# Reshaping a nanobody against acyl carrier protein

The binder, a nanobody, covers a patch of loops and adjoining helices on an acyl carrier protein from Bacteroidia, where hydrophobic and acidic side chains lie close together.

Target sequence: MITKDKVQSKLIDFLCCQFLVEESDIELEESLIDTGIIDSMGLIEIAFYIEKEYSFKVTEVMMNSANFGSVYKIVDFITNQSLLLGRIG

Starting nanobody: QVQLVEYGGGSVQAGGYLRLSCVASGSSLSKYAAGWYRQAPGKERELVASIYPSGDFFYADSVKGRFTISRDNAKNTVYLQMNSLKPEDTAVYYCAASLGRGRSGGYWGQGTQVTVSS

Numbering runs sequentially along each chain, without an antibody scheme. At the start, binder A33, Y37 and S98 rest against target L20, the CDR2 loop faces target V21 and E22, and CDR3 reaches target I37 and D39.

All structures and binding changes here are computed, not measured. Each variant is compared with the parent sequence, the best design so far, and its mutations are carried forward only if it becomes the new parent. Mutations are always in the binder.

## 1. S50Y

What would you expect S50Y to do to the strength of binding, if anything?

Prediction: Probably weaken it. Binder S50, in CDR2, only grazes target L20, and with tyrosine there the complex cannot be modelled reliably. The ring may need more room than this spot offers.

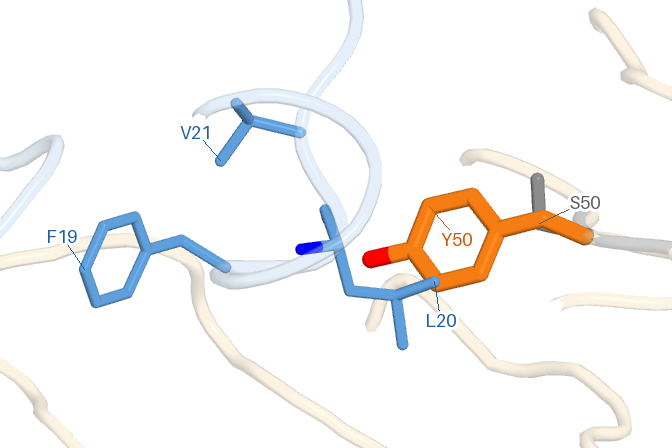
S50Y laid onto the parent's pose near target F19, L20 and V21, with the old side chain gray, the new one orange and target residues blue. The close-ups each come from a single predicted structure, whose polar contacts are dashed; the text follows the consensus of the predictions, so the two can differ.

## 2. K31D/Y52F/D56S/G106I

True or false: K31D/Y52F/D56S/G106I would cost the binder some of its binding.

Prediction: False; it gains binding and becomes the parent sequence. In CDR2, D56S replaces a negative charge beside target E22 with a hydrogen bond to it, plausibly relieving repulsion. Binder F52 gives up tyrosine's hydrogen bond to the target V21 backbone but still lies against V21 and E22. In CDR3, I106 adds hydrophobic contact with target F19, while binder position 31 makes no lasting contact either way. No single mutation can take the credit.

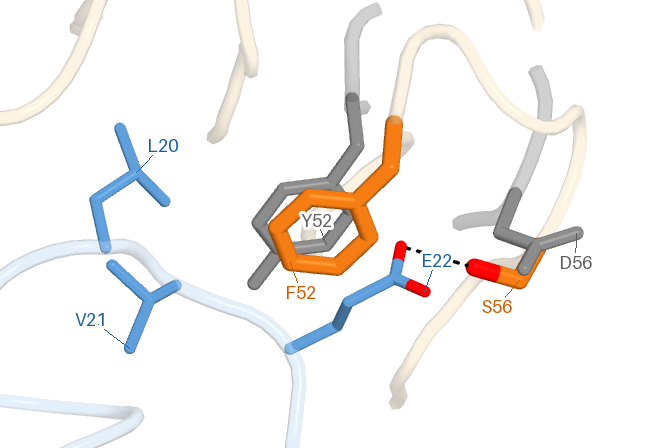
Y52F and D56S with target L20, V21 and E22.

## 3. A97G/R101I

Suppose A97G/R101I is introduced. What happens to binding?

Prediction: Binding decreases sharply, and no trustworthy pose emerges. In the parent's CDR3, A97 brushes target L20 and R101 makes a backbone hydrogen bond with target G36. Isoleucine can make that bond too, so the contacts leave the loss unexplained.

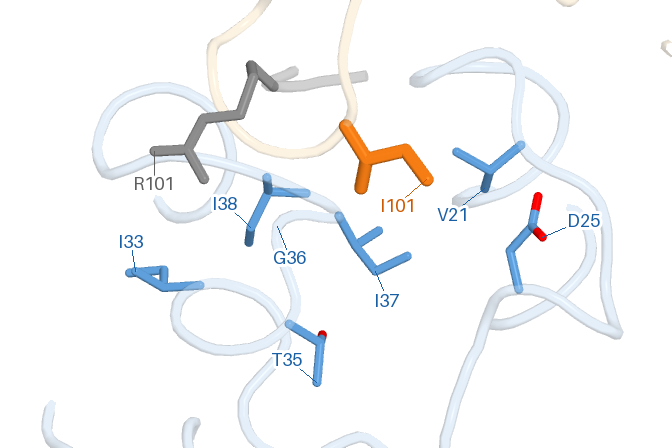
R101I with target V21, D25, I33, T35, G36, I37 and I38.

## 4. A34L/S98R

Can A34L/S98R be regarded as beneficial for engagement of the target?

Prediction: Yes, it is beneficial, and this variant becomes the parent sequence. Binder S98, in CDR3, touched only target L20. Arginine lies along target L20, V21 and I37 and hydrogen-bonds to the backbone of F19, G36 and I37, as suits a long side chain tipped with donors. Binder F52 also gains contact with L20. CDR1 position 34 merely skims L20 before and after, so arginine is the likelier contributor, though the mutations came together.

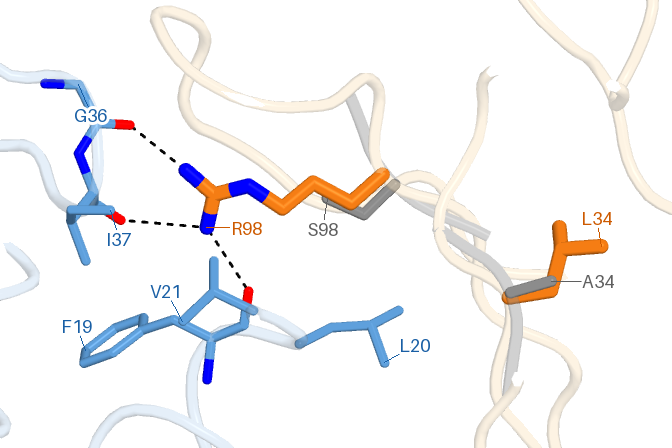
S98R and A34L with target F19, L20, V21, G36 and I37.

## 5. A33V/F52L/G102S/S104G

What would you expect if A33V/F52L/G102S/S104G were tested against the target?

Prediction: Expect much weaker binding, with no reliable pose. Binder A33, G102 and S104 had only glancing contacts, whereas F52 covered target L20, V21 and E22. Losing that ring is a plausible cause, but the other mutations may contribute.

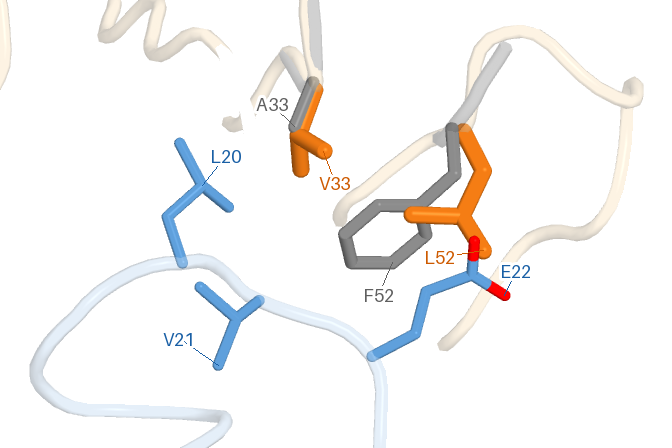
F52L and A33V laid onto the parent's pose, with target L20, V21 and E22.

## 6. L34F/S56I/A97S/R101F

How would you expect L34F/S56I/A97S/R101F to affect binding, if at all?

Prediction: Probably weaken it greatly; the binder cannot be placed with confidence. Isoleucine cannot reproduce binder S56's side-chain hydrogen bond to target E22, and phenylalanine at 34 might crowd target L20. The individual effects cannot be separated.

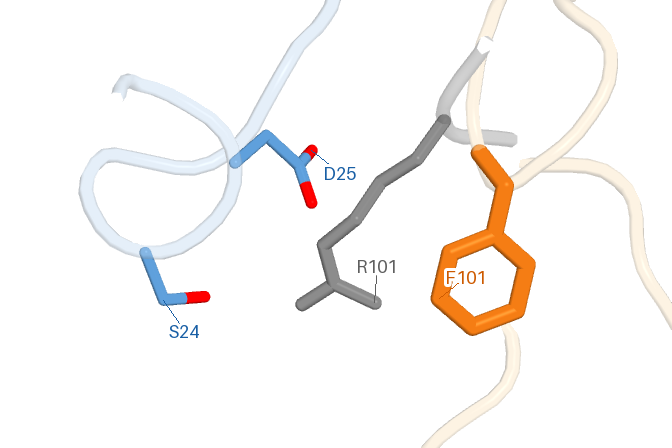
R101F laid onto the parent's pose, with target S24 and D25.

## 7. F52R/R101K

True or false: F52R/R101K would cost the binder some of its binding.

Prediction: True, much binding is lost. Binder K101 sits closer against target D25, but R52 keeps only the contact with target E22, leaving L20 and V21. Binder S56 also loses its hydrogen bond to E22. Positive charge, although near an acid, seems a poor substitute for the hydrophobic ring.

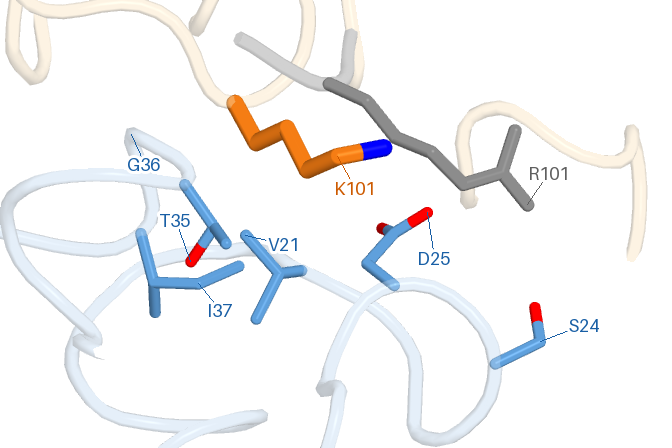
R101K with target V21, S24, D25, T35, G36 and I37.

## 8. R98W/R101P

Suppose R98W/R101P is introduced. What happens to binding?

Prediction: Binding decreases steeply, and the binder adopts another pose. Its W98 lands on target I44 and F48, and its P101 on target C17. These contacts apparently cannot replace arginine 98's hydrogen bonds to the target backbone, though proline may also distort CDR3.

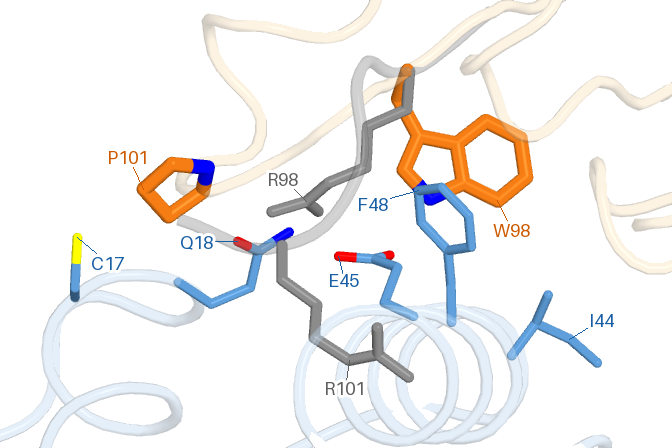
R98W and R101P, with the old binder laid onto the new pose, near target C17, Q18, I44, E45 and F48.

## 9. S50M/F52W

Can S50M/F52W be regarded as beneficial for engagement of the target?

Prediction: No, it is highly detrimental, leaving no dependable pose. Both mutations enlarge CDR2 side chains beside target L20, which S50 grazed and F52 already covered. Crowding is a reasonable guess.

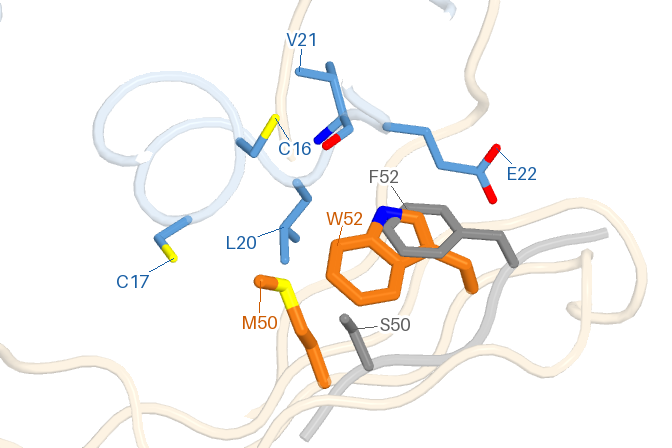
F52W and S50M with target C16, C17, L20, V21 and E22.

## 10. F52L

What would you expect if F52L alone were tested against the target?

Prediction: Expect far weaker binding. Leucine leaves target L20, V21 and E22 for C16. Binder Y37 picks up contact with L20, but binder S56 loses its hydrogen bond to E22. Hydrophobicity alone seems insufficient here; the flat ring's shape probably matters.

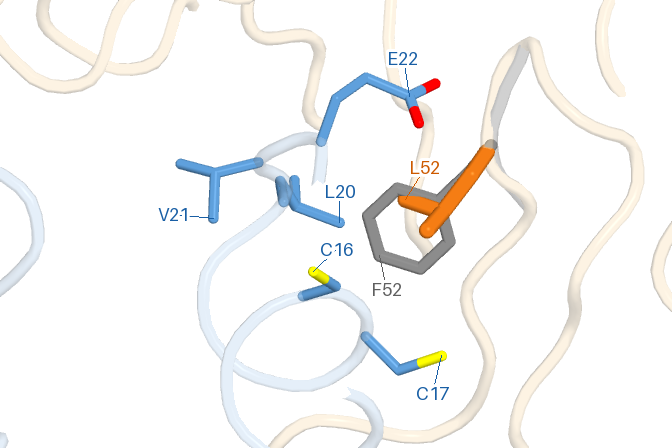
F52L, with the old binder laid onto the new pose, near target C16, C17, L20, V21 and E22.

## 11. A33L/F52H

What would you expect A33L/F52H to do to the strength of binding?

Prediction: Probably weaken it severely, with no convincing pose. Histidine is smaller and more polar than the phenylalanine that covered target L20 and V21, while leucine adds bulk where CDR1's A33 just reached L20. Either could be responsible.

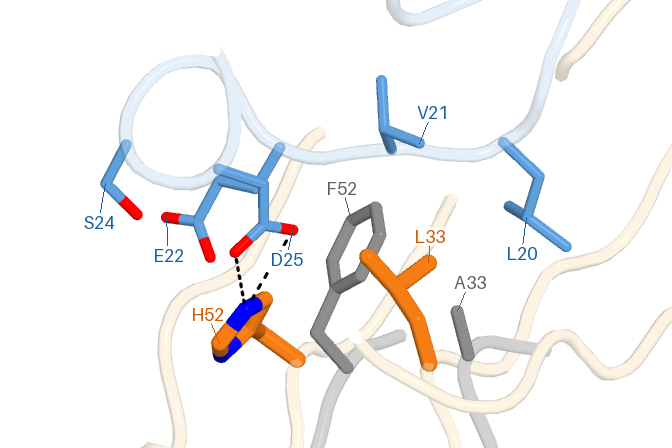
F52H and A33L with target L20, V21, E22, S24 and D25.

## 12. R101N

True or false: R101N would cost the binder some of its binding.

Prediction: False; binding is retained at about the same level, and the parent sequence stays. Arginine and asparagine both make only marginal contact with target D25, suggesting that this CDR3 charge contributes little.

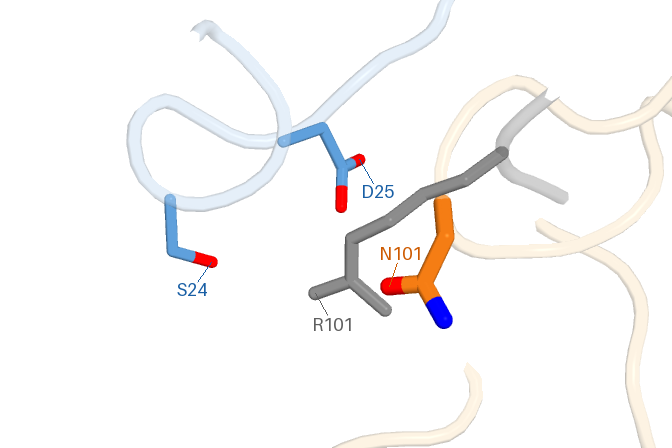
R101N with target S24 and D25.

## 13. S54K/R98Y

Suppose S54K/R98Y is introduced. What happens to binding?

Prediction: Binding decreases greatly, and the pose becomes uncertain. The variant removes both binder S54, which hydrogen-bonded to target E22, and R98, which gripped the backbone of target F19, G36 and I37. Tyrosine's lone hydroxyl is unlikely to match arginine's spread of donors.

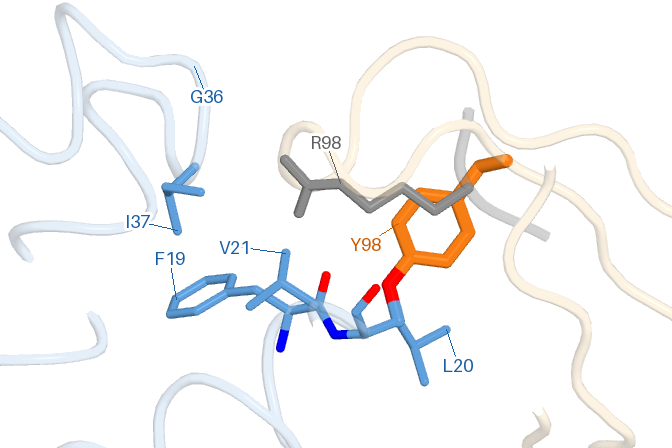
R98Y with target F19, L20, V21, G36 and I37.

## 14. S50L

Can S50L be regarded as beneficial for engagement of the target?

Prediction: No, it is strongly detrimental. Leucine presses on target L20 where serine hardly reached, and binder I106 gains contact with L20 too. However, binder F52 loses L20, and the salt bridge from binder framework E44 to target K52 breaks. The added bulk appears to displace better contacts.

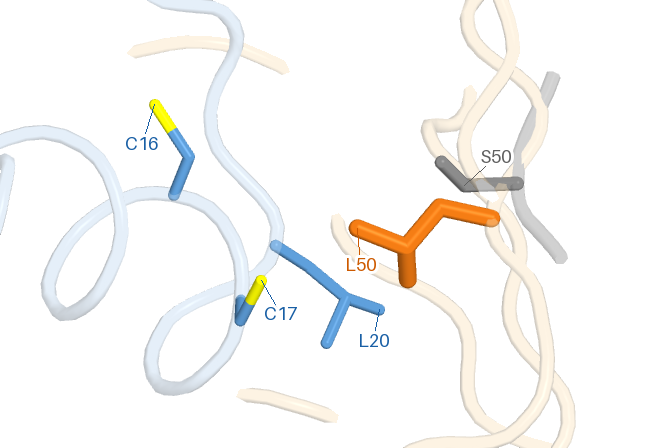
S50L with target C16, C17 and L20.

## 15. S50V/A97L

What would you expect if S50V/A97L were tested against the target?

Prediction: Expect much weaker binding, without a credible pose. Both original binder residues are small and sit at the edge of target L20. As with earlier enlargements at position 50, lack of space is a likely explanation.

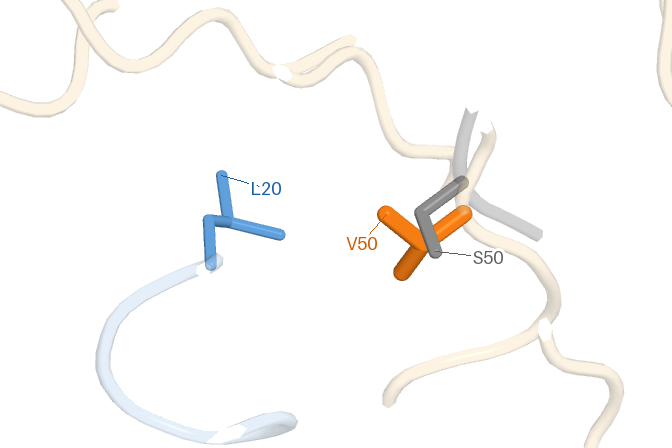
S50V with target L20.

## 16. A33V/G100Y/G102S/I106T

How would you expect A33V/G100Y/G102S/I106T to affect binding, if at all?

Prediction: Probably weaken it greatly; no pose is well supported. Binder I106 had lain against target F19, and threonine offers less hydrophobic surface. Binder A33 and G102 made faint contacts and G100 no lasting one, so the cause is unresolved.

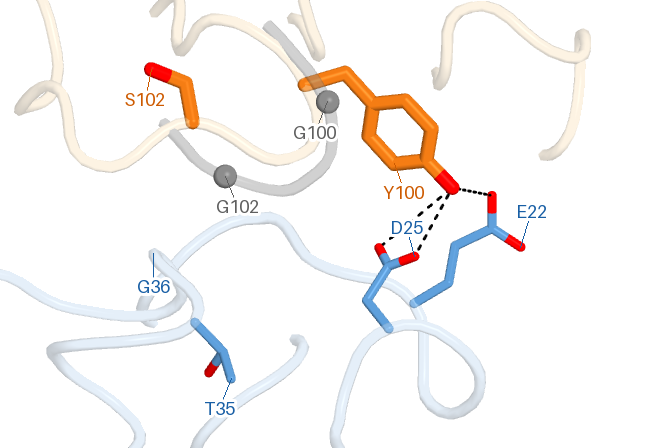
G100Y and G102S with target E22, D25, T35 and G36.

## 17. G100Y

True or false: G100Y alone would cost the binder some of its binding.

Prediction: False; it gains binding and becomes the parent sequence. Where glycine made no stable contact, this CDR3 tyrosine rests against target E22 and hydrogen-bonds to it, a good match for glutamate's nonpolar stem and charged tip. Binder S104 also gains a backbone hydrogen bond with target G36. The previous variant's loss therefore probably involved its other mutations.

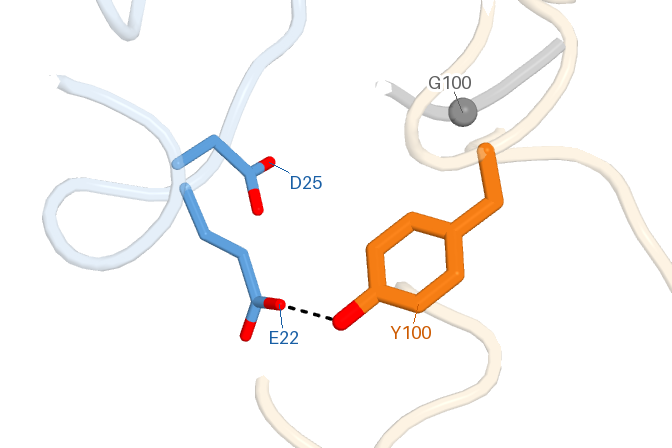
G100Y with target E22 and D25.

## 18. F52L

Suppose F52L is introduced into this parent sequence. What happens to binding?

Prediction: Binding decreases sharply, with no reliable pose. Even with binder Y100 present, leucine seems unable to replace the ring spanning target L20, V21 and E22.

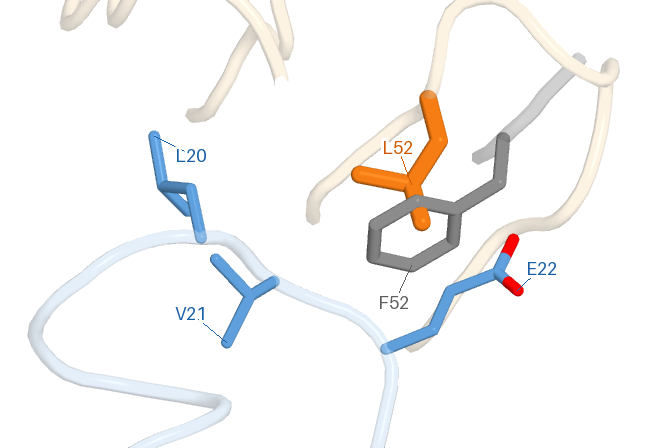
F52L with target L20, V21 and E22.

## 19. R98M

Can R98M be regarded as beneficial for engagement of the target?

Prediction: No, it is very detrimental. Methionine keeps contact with target L20 but loses V21, I37 and the backbone hydrogen bonds. Binder F58 also leaves target C17, and binder S104 leaves target G36 and I38. Length alone appears insufficient without arginine's polar tip.

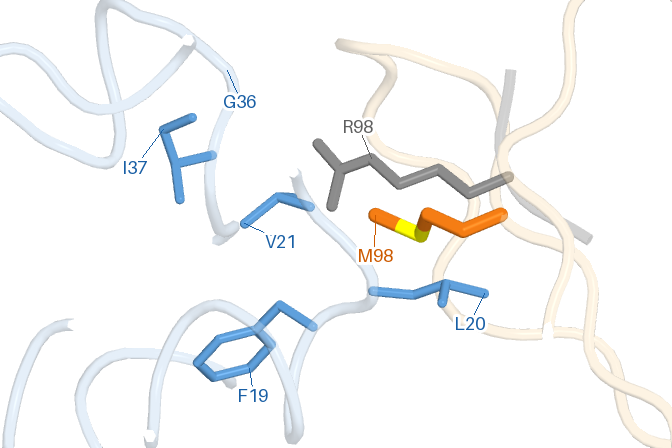
R98M with target F19, L20, V21, G36 and I37.

## What does this target want from a binder?

The best design is variant 17, carrying K31D/A34L/Y52F/D56S/S98R/G100Y/G106I. It has a confidently modelled interface and is predicted to bind far better than the starting nanobody.

Final sequence: QVQLVEYGGGSVQAGGYLRLSCVASGSSLSDYALGWYRQAPGKERELVASIFPSGSFFYADSVKGRFTISRDNAKNTVYLQMNSLKPEDTAVYYCAARLYRGRSGIYWGQGTQVTVSS

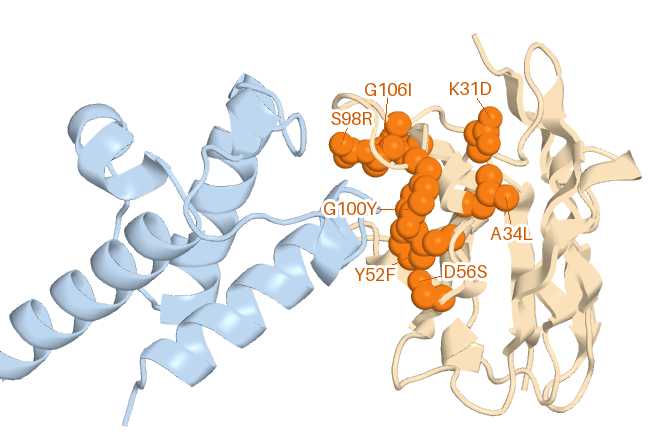
The final complex, with the target pale blue, the binder pale orange and side chains that differ from the start as orange spheres.

The predictions favor a close fit around target L20 and V21, supplied by phenylalanine at binder position 52 and arginine at 98, whose tip also bonds to the backbone of target F19, G36 and I37. Around target E22 they favor neutral hydrogen-bond donors: binder S54, S56 and Y100. Binder I106 adds hydrophobic contact with target F19, though its contribution was never isolated. At the margins, binder Y37, L47 and F58 meet target C17, and binder E44 pairs with target K52. Binder R101 forms a salt bridge with target D25 in the final model, but asparagine served about as well in an earlier parent.

The predictions argue against replacing binder F52 or R98, enlarging S50, or keeping an acid beside target E22. Larger residues at binder position 33 and changes at 97 also fared poorly, but only alongside other mutations. A small side chain that scarcely reaches target L20 may be leaving just the space the interface needs.